Antibody recognition of the calicin BTB domain

A phenylalanine on a strand of the human calicin BTB domain lay against two light-chain loops of the starting antibody Fv. Around it, the site combined hydrophobic strand and helix residues with acidic loops.

Target sequence: SFVLQNLNRQRKRKEYWDMALSVDNHVFFAHRNVLAAVSPLVRSLISSNDMKTADELFITIDTSYLSPVTVDQLLDYFYSGKVVISEQNVEELLRGAQYFNTPRLRVHCNDFL

Starting Fv: VH: QVQLQESGPGLVKPSETLSLTCTVSGFTPIYVFDHWVRQAPGKGLEWLGVIKSAGGTKYNTPFTSRLTISVDTSKNQFSLKLSSVTAADTAVYYCARSDQLGKTHWGQGTLVTVSS VL: EIVLTQSPDFQSVTPKEKVTITCRASQSIDKLLHWYQQKPDQSPKLLIKHAFTLMSGIPSRFSGSGSGTDFTLTINSLEAEDAATYYCQQYLSYPLTFGQGTKLEIK

Structure prediction before any mutation:
């Protein structure tokens, strides 16, 4: 939709962000409302008692099985609802869906397999 | 209330392997980062390495050939092995666990002396 | 490797004064910096994560600021119990690194 397209454009331009994902040497800026709406993991982390203010939230991602490339694809999916699944990326996207607890993406990956 | 405790020998001979275990009690989040850090007497903190929930490791550059960090999830433990030690490896060794939000708990530290 | 340089190395301070400790990174680390307090014979204690987020149980006289390469830890009104060594630590990239430390003593 128009709103989702504009939110993703704002993400890529690093505008109005209030959270970030840290993946090795890569930092991906994002918006809490979007990620919390799609990921129960992110919603749970935002709700933790360690959050005291409207300050930025940084979440560290275990890169043992999620590359920065895959995180960027997941972010596009979170904002647009669309992702191109291929033989080259389906396993890592599935790990990402499990990591972020995003059942719709998990189903799409399983259907491809 | 998460608690970490280091254990292992306090004295190690030169050229041998320093071996320590960190036992964690209390709540464990799904995704944790388990670190080893040391502090030589009168010196600052030196990060040695980390083992992540899926088993991936990263080591500080000077230690890549002699350091192994491992985890035993069934015992909620992670371990350090540092081979070929010298007097320069004498330090207080700390284990620490951080979560995805950066919240970090530390052990009390254990002094390891390398001496013949 | 990202080098963190703290200033000053040592400071002797009168109670109730304002104390400022700086940490400069050799390259931008955004806000991915922690501040630790370490008292003699104790393990480090996380005071501030993410450059400015005060940890639970830490007195409000402590604050952090900065982004990019220049960061500051401020103690608004020093108490005797604040005598310690303070370390900054970056967590943007491996290897993780600490600053050299700043020792605060009470006059």
């Amino acid at each position: 939709s128009f709103v989702l397209q504009n939110l993703n454009r704002q993400r890529k331009r690093k505008e109005y962000w209030d959270m970030a994902l840290s993946v090795d040497n890569h930092v991906f800026f994002a918006h809490r409302n979007v990620l919390a709406a799609v990921s129960p993991l992110v919603r749970s982390l935002i709700s933790s008692n360690d959050m005291k203010t409207a300050d930025e939230l940084f979440i560290t991602i275990d890169t043992s099985y999620l590359s920065p490339v895959t995180v960027d694809q997941l972010l596009d999916y979170f904002y647009s609802g669309k992702v191109v699944i291929s033989e080259q990326n389906v396993e890592e996207l599935l790990r990402g869906a499990q990591y972020f607890n995003t059942p719709r993406l998990r189903v799409h990956c399983n259907d491809f397999l | 209330q998460v608690q970490l405790q280091e254990s292992g020998p306090g004295l190690v001979k030169p050229s041998e392997t320093l071996s320590l275990t960190c036992t964690v009690s209390g709540f464990t989040p799904i995704y944790v980062f388990d670190h080893w850090v040391r502090q030589a007497p009168g010196k600052g903190l030196e990060w040695l390495g980390v083992i992540k929930s899926a088993g991936g490791t990263k080591y500080n550059t000077p230690f890549t050939s002699r350091l192994t960090i491992s985890v035993d999830t069934s015992k909620n433990q992670f371990s350090l092995k540092l081979s070929s030690v010298t007097a320069a490896d004498t330090a207080v060794y700390y284990c620490a666990r951080s979560d995805q939000l950066g919240k970090t708990h530390w052990g009390q530290g254990t002094l390891v002396t390398v001496s013949s | 490797e990202i080098v963190l340089t703290q200033s000053p190395d040592f400071q002797s301070v009168t109670p109730k004064e304002k104390v400022t400790i700086t940490c400069r990174a050799s390259q931008s680390i955004d806000k991915l910096l922690h501040w630790y307090q370490q008292k003699p014979d104790q393990s480090p204690k996380l005071l501030i994560k993410h450059a400015f987020t005060l940890m639970s149980g830490i007195p409000s006289r402590f604050s952090g600021s900065g982004s990019g390469t220049d960061f500051t830890l401020t103690i608004n009104s020093l108490e005797a119990e604040d005598a310690a060594t303070y370390y900054c630590q970056q967590y943007l990239s491996y290897p993780l690194t600490f600053g050299q430390g700043t020792k605060l003593e009470i006059k």

All structures and binding effects here were computed, and experiments might show otherwise. Antibody residues are marked HC (heavy chain) or LC (light chain) and numbered sequentially along each chain; unmarked residues belong to calicin. Each step edited the best design so far, called the template, and was carried forward only if it improved on it.

The first step, LC L92I, underperformed the starting template in silico. LC Leu92 had only grazed calicin's Ser22, Asp24, Asn25 and Val27, and the isoleucine variant could not be placed reliably. Such light contacts did not explain the loss.

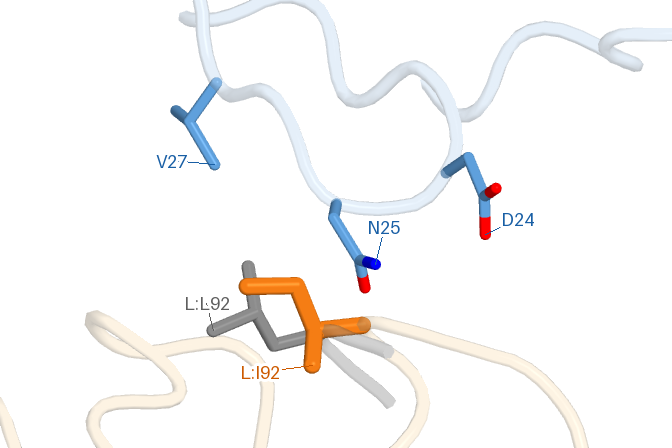
LC L92I is shown with the old side chain in gray, the new in orange, and target Asp24, Asn25 and Val27 in blue. These views use one predicted model apiece and draw its polar contacts as dashes; the discussion ignores those that don't recur across predictions.

LC D30Y was predicted to boost binding greatly and entered the template. The aspartate had rested against Phe29 alone, whereas the tyrosine spread across Val27, Phe29 and Phe58. An aromatic ring probably suited this hydrophobic strand surface better than a carboxylate, which is costly to withdraw from water.

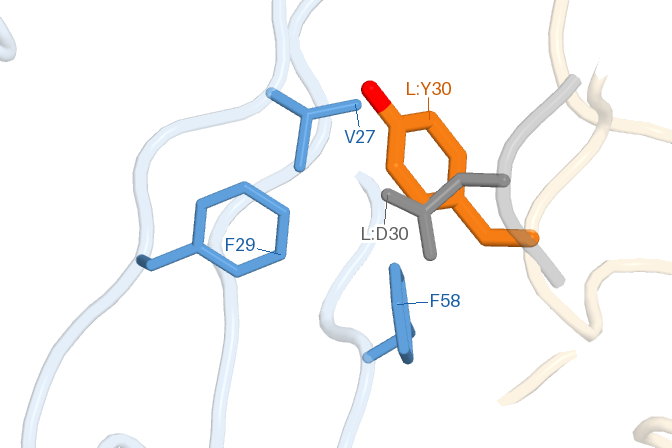
LC D30Y is shown with target Val27, Phe29 and Phe58.

The predicted effect of HC F33T was negative. The phenylalanine had lain across Thr60 and Asp62, but threonine made no lasting contact, and HC Lys52 lost its hydrogen bond to Thr63. The smaller side chain apparently could not span the gap.

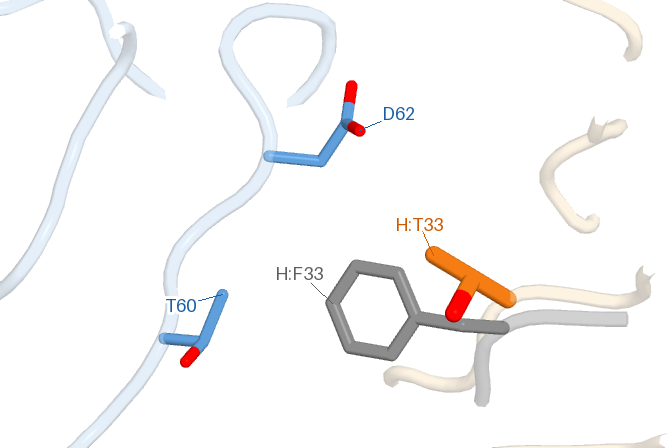
HC F33T appears beside target Thr60 and Asp62.

HC L101F left predicted binding about the same. Leucine had touched Leu45 and Leu57; phenylalanine kept Leu45 and exchanged Leu57 for Ile59. With contacts both gained and lost elsewhere, one hydrophobic arrangement seemed to have replaced an equivalent one.

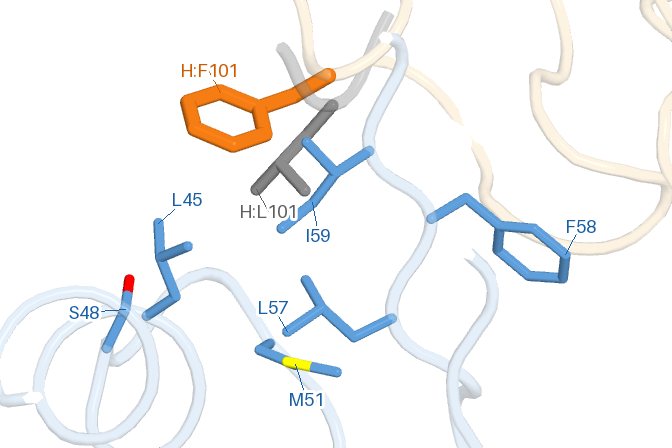
HC L101F is drawn with target Leu45, Leu57 and Ile59.

LC L32M/H50N performed on a par with the template in silico. Methionine added Val27 to the leucine's contact with Phe58. Asparagine also stayed against Phe58, but lacked the histidine's hydrogen bond to the Glu56 backbone. Gain and loss may have cancelled.

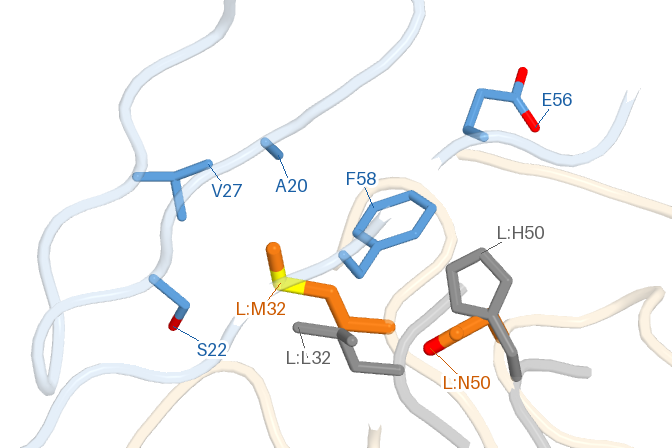
LC L32M/H50N is shown near target Val27, Glu56 and Phe58.

HC K103L/LC K49N was predicted to diminish binding sharply. Neither lysine had held a persistent contact in the template, and the variant had no dependable binding geometry, so contacts offered no explanation. Removing positive charge near the acidic Asp50 may have mattered, but neither edit was tested alone.

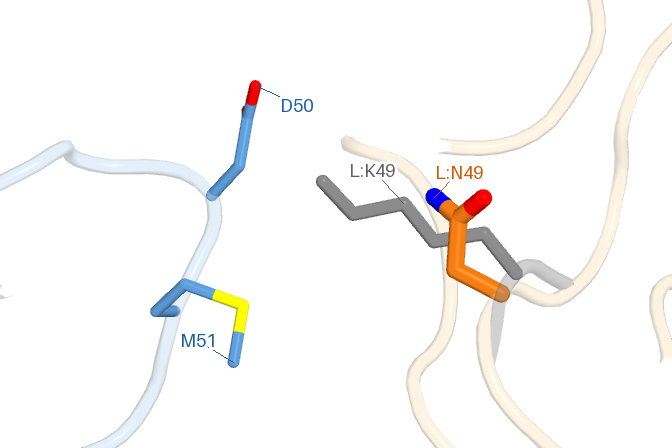
LC K49N is overlaid on the template's pose near target Asp50 and Met51.

HC K52F with LC F52K/Y94S outperformed the template in silico, and all three edits were kept. HC Phe52 lay along Asp62, Thr63 and Ser64, giving up the lysine's salt bridge and hydrogen bond. LC Lys52 just reached Asp55, where phenylalanine had made no regular contact. LC Ser94 replaced the tyrosine's packing against Asp24 with a backbone hydrogen bond, and HC Lys58 gained a salt bridge to that aspartate. The benefit could not be assigned to any one edit.

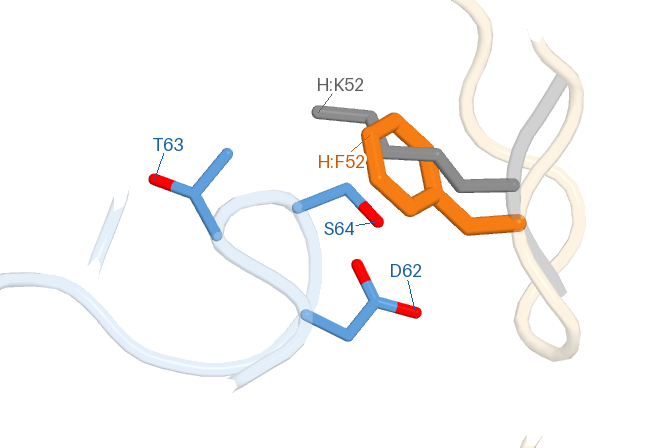
HC K52F appears with target Asp62, Thr63 and Ser64.

HC L101Y had a negative predicted effect. Leucine's contacts with Leu45, Asn49 and Leu57 gave way to Leu45 and Ile59, and HC Gln100 lost its own packing against the latter pair. Since phenylalanine had been tolerated in an earlier template, the added hydroxyl may have been a poor match for these nonpolar surroundings.

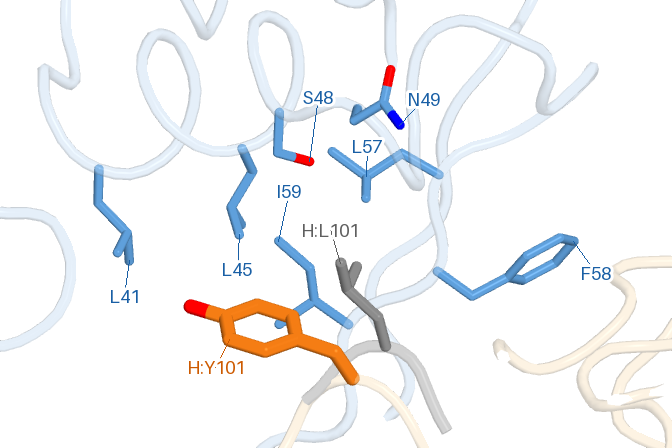
HC L101Y is drawn among target Leu45, Asn49, Leu57 and Ile59.

For HC Y31F, the predicted effect was neutral. Phenylalanine retained the tyrosine's contact with Tyr99 but not with Leu41, suggesting that the hydroxyl contributed little.

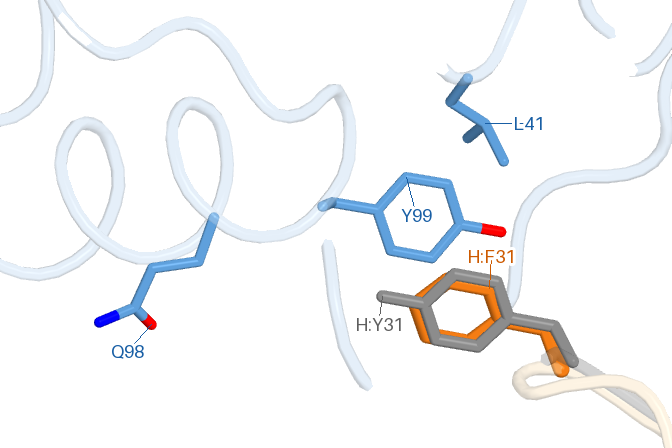
HC Y31F is shown beside target Leu41, Gln98 and Tyr99.

HC Y31H roughly matched the template in silico. Histidine likewise kept Tyr99 and let go of Leu41, so a smaller, more polar ring appeared sufficient.

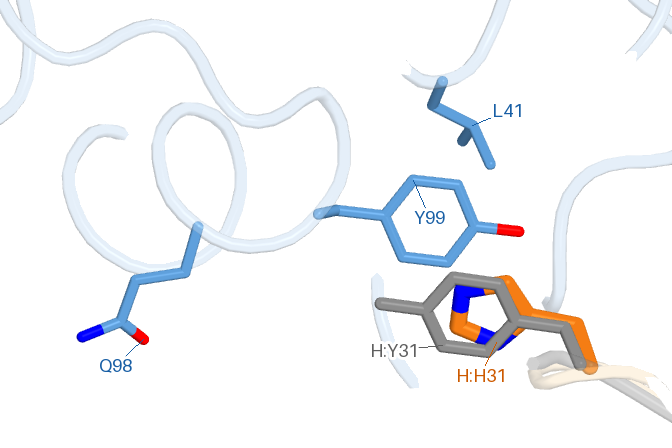
HC Y31H is shown beside target Leu41, Gln98 and Tyr99.

HC F52Y/Q100I made no clear difference to predicted binding. Tyrosine kept only Asp62 among the phenylalanine's partners. Isoleucine lost the glutamine's side-chain hydrogen bonds to Thr60 and Tyr99, but preserved the main-chain bond to Thr60 and added Leu41 to its packing against Leu45 and Ile59. Hydrophobic contact may have compensated for the polar losses.

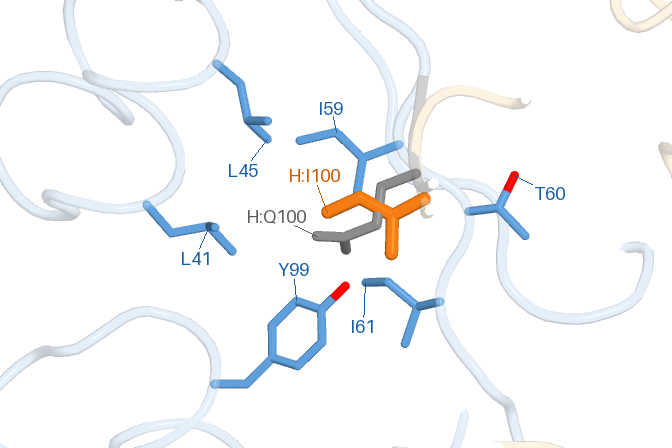
HC Q100I appears with target Leu41, Leu45, Ile59, Thr60 and Tyr99.

HC F52N with LC Y30Q/K31H underperformed in silico. HC Asn52 traded the ring's packing along the Asp62 loop for a hydrogen bond to Ser64 and contact with Tyr65. LC Gln30 held Val27 and Phe29 but lost Phe58, while LC His31 touched Trp17 and Phe58 without the lysine's salt bridge to Glu56. The loss of either ring or of the charge pair could have been responsible.

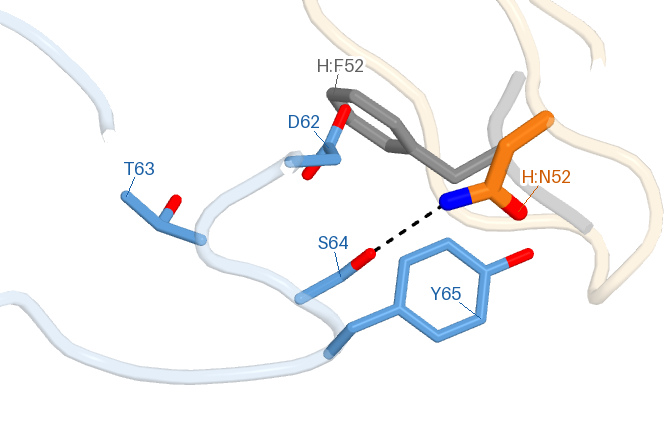
HC F52N is drawn with target Asp62, Thr63, Ser64 and Tyr65.

HC F33L/G56P was predicted to diminish binding. Leucine merely brushed Thr60, where phenylalanine had covered Thr60 and Asp62, while proline met Ser64 more fully than glycine had. The earlier threonine result pointed toward the missing ring, although proline could also have strained its loop.

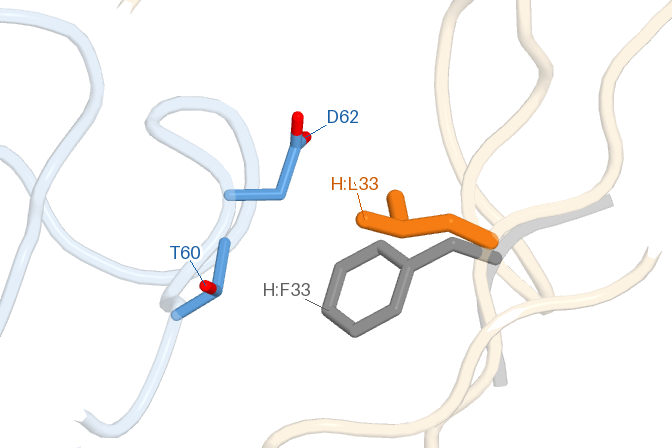
HC F33L is shown near target Thr60 and Asp62.

HC Y31F with LC Y91H/S93Y came out level with the template in silico. HC Phe31 again kept Tyr99 without Leu41. Like the residues they replaced, LC His91 skimmed Thr60 and LC Tyr93 rested on Asn25, so none of the edited residues found a new partner.

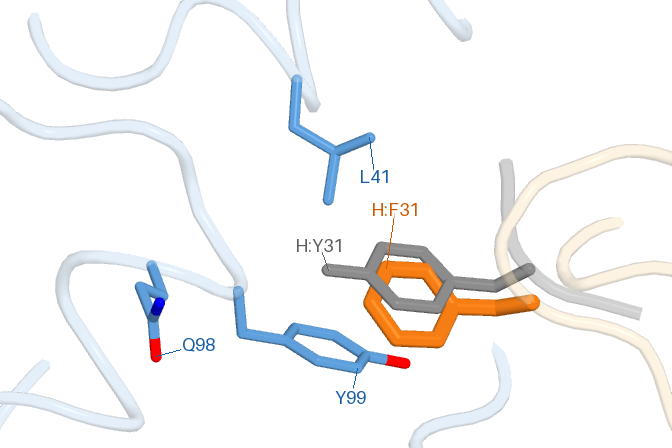
HC Y31F appears with target Leu41, Gln98 and Tyr99.

The predicted effect of HC Y31L with LC L32Y/L92K was strongly negative. In the template, HC Tyr31 had touched Leu41 and Tyr99, LC Leu32 had met Phe58, and LC Leu92 had met Asn25. The variant could not be positioned with confidence. Crowding at Phe58 was one possibility, and LC Leu92 had resisted replacement before, but the cause remained unresolved.

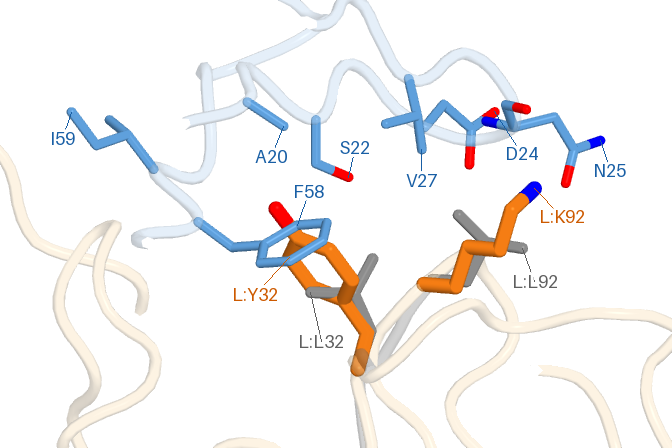
LC L32Y/L92K is overlaid on the template's pose near target Asp24, Asn25, Val27 and Phe58.

HC V32H/A54S/Q100L left predicted binding essentially unchanged. Neither valine nor histidine at HC position 32 engaged calicin consistently. Serine kept the alanine's contact with Tyr65 and added hydrogen bonds to Asp62 and Ser64. Leucine, like isoleucine before it, exchanged the glutamine's side-chain hydrogen bonds for contact with Leu41 while preserving the main-chain bond to Thr60.

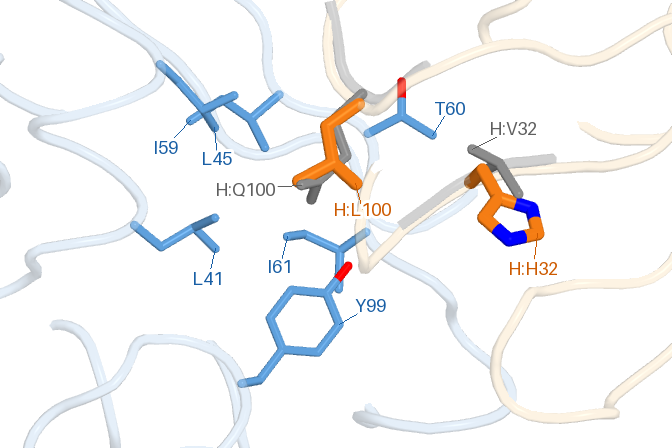
HC V32H/Q100L is drawn with target Leu41, Leu45, Ile59, Thr60 and Tyr99.

HC A54S/LC Y91T was predicted to boost binding, and both edits were kept. Serine stayed against Tyr65, as alanine had, and added a hydrogen bond to Ser64. Threonine gave up the tyrosine's marginal contact with Thr60. The new bond may have helped, but the same serine had brought no net gain alongside other edits, so the credit belonged to the pair.

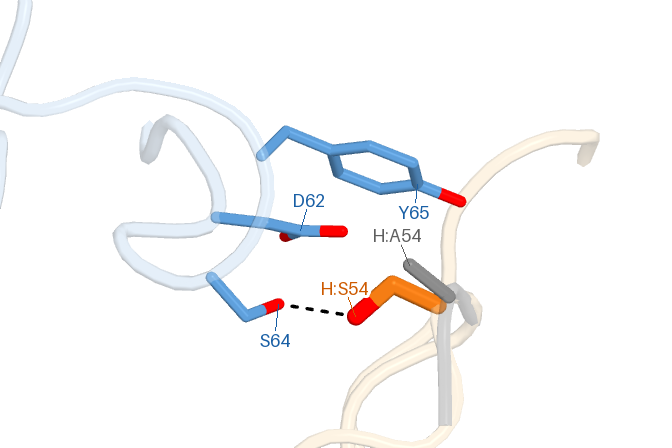
HC A54S is shown with target Asp62, Ser64 and Tyr65.

The best design overall carried HC K52F/A54S and LC D30Y/F52K/Y91T/Y94S. It far outperformed the starting Fv in silico, and its interface was modelled with confidence.

Final Fv: VH: QVQLQESGPGLVKPSETLSLTCTVSGFTPIYVFDHWVRQAPGKGLEWLGVIFSSGGTKYNTPFTSRLTISVDTSKNQFSLKLSSVTAADTAVYYCARSDQLGKTHWGQGTLVTVSS VL: EIVLTQSPDFQSVTPKEKVTITCRASQSIYKLLHWYQQKPDQSPKLLIKHAKTLMSGIPSRFSGSGSGTDFTLTINSLEAEDAATYYCQQTLSSPLTFGQGTKLEIK

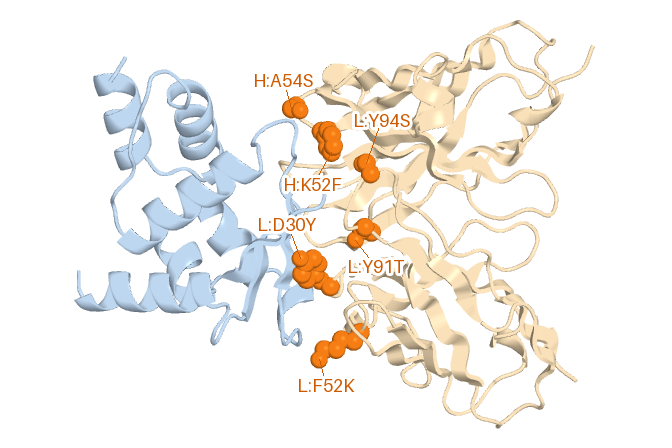
The whole final complex is shown with calicin in pale blue, the Fv in pale orange, and side chains that differ from the start as orange spheres.

The predictions favored aromatic rings most clearly at LC position 30, over the hydrophobic surface around Val27 and Phe29, and at HC position 33, across Thr60 and Asp62. Leucine or phenylalanine suited HC position 101 beside Leu45. HC position 100 kept its main-chain bond to Thr60 as glutamine, isoleucine or leucine, and HC position 31 accepted several rings against Tyr99. LC Leu32 and LC His50 covered Phe58.

On the less direct evidence of combined edits, the predictions also favored a ring at HC position 52, small polar residues at HC position 54 and LC positions 91 and 94, and lysines facing the acidic residues. In the final model, LC Lys31, LC Lys49 and LC Lys52 paired with Glu56, Asp50 and Asp55, respectively. The predictions argued against shrinking HC Phe33, placing tyrosine at HC position 101, replacing LC Leu92 and, more tentatively, removing positive charge from beside this acidic stretch.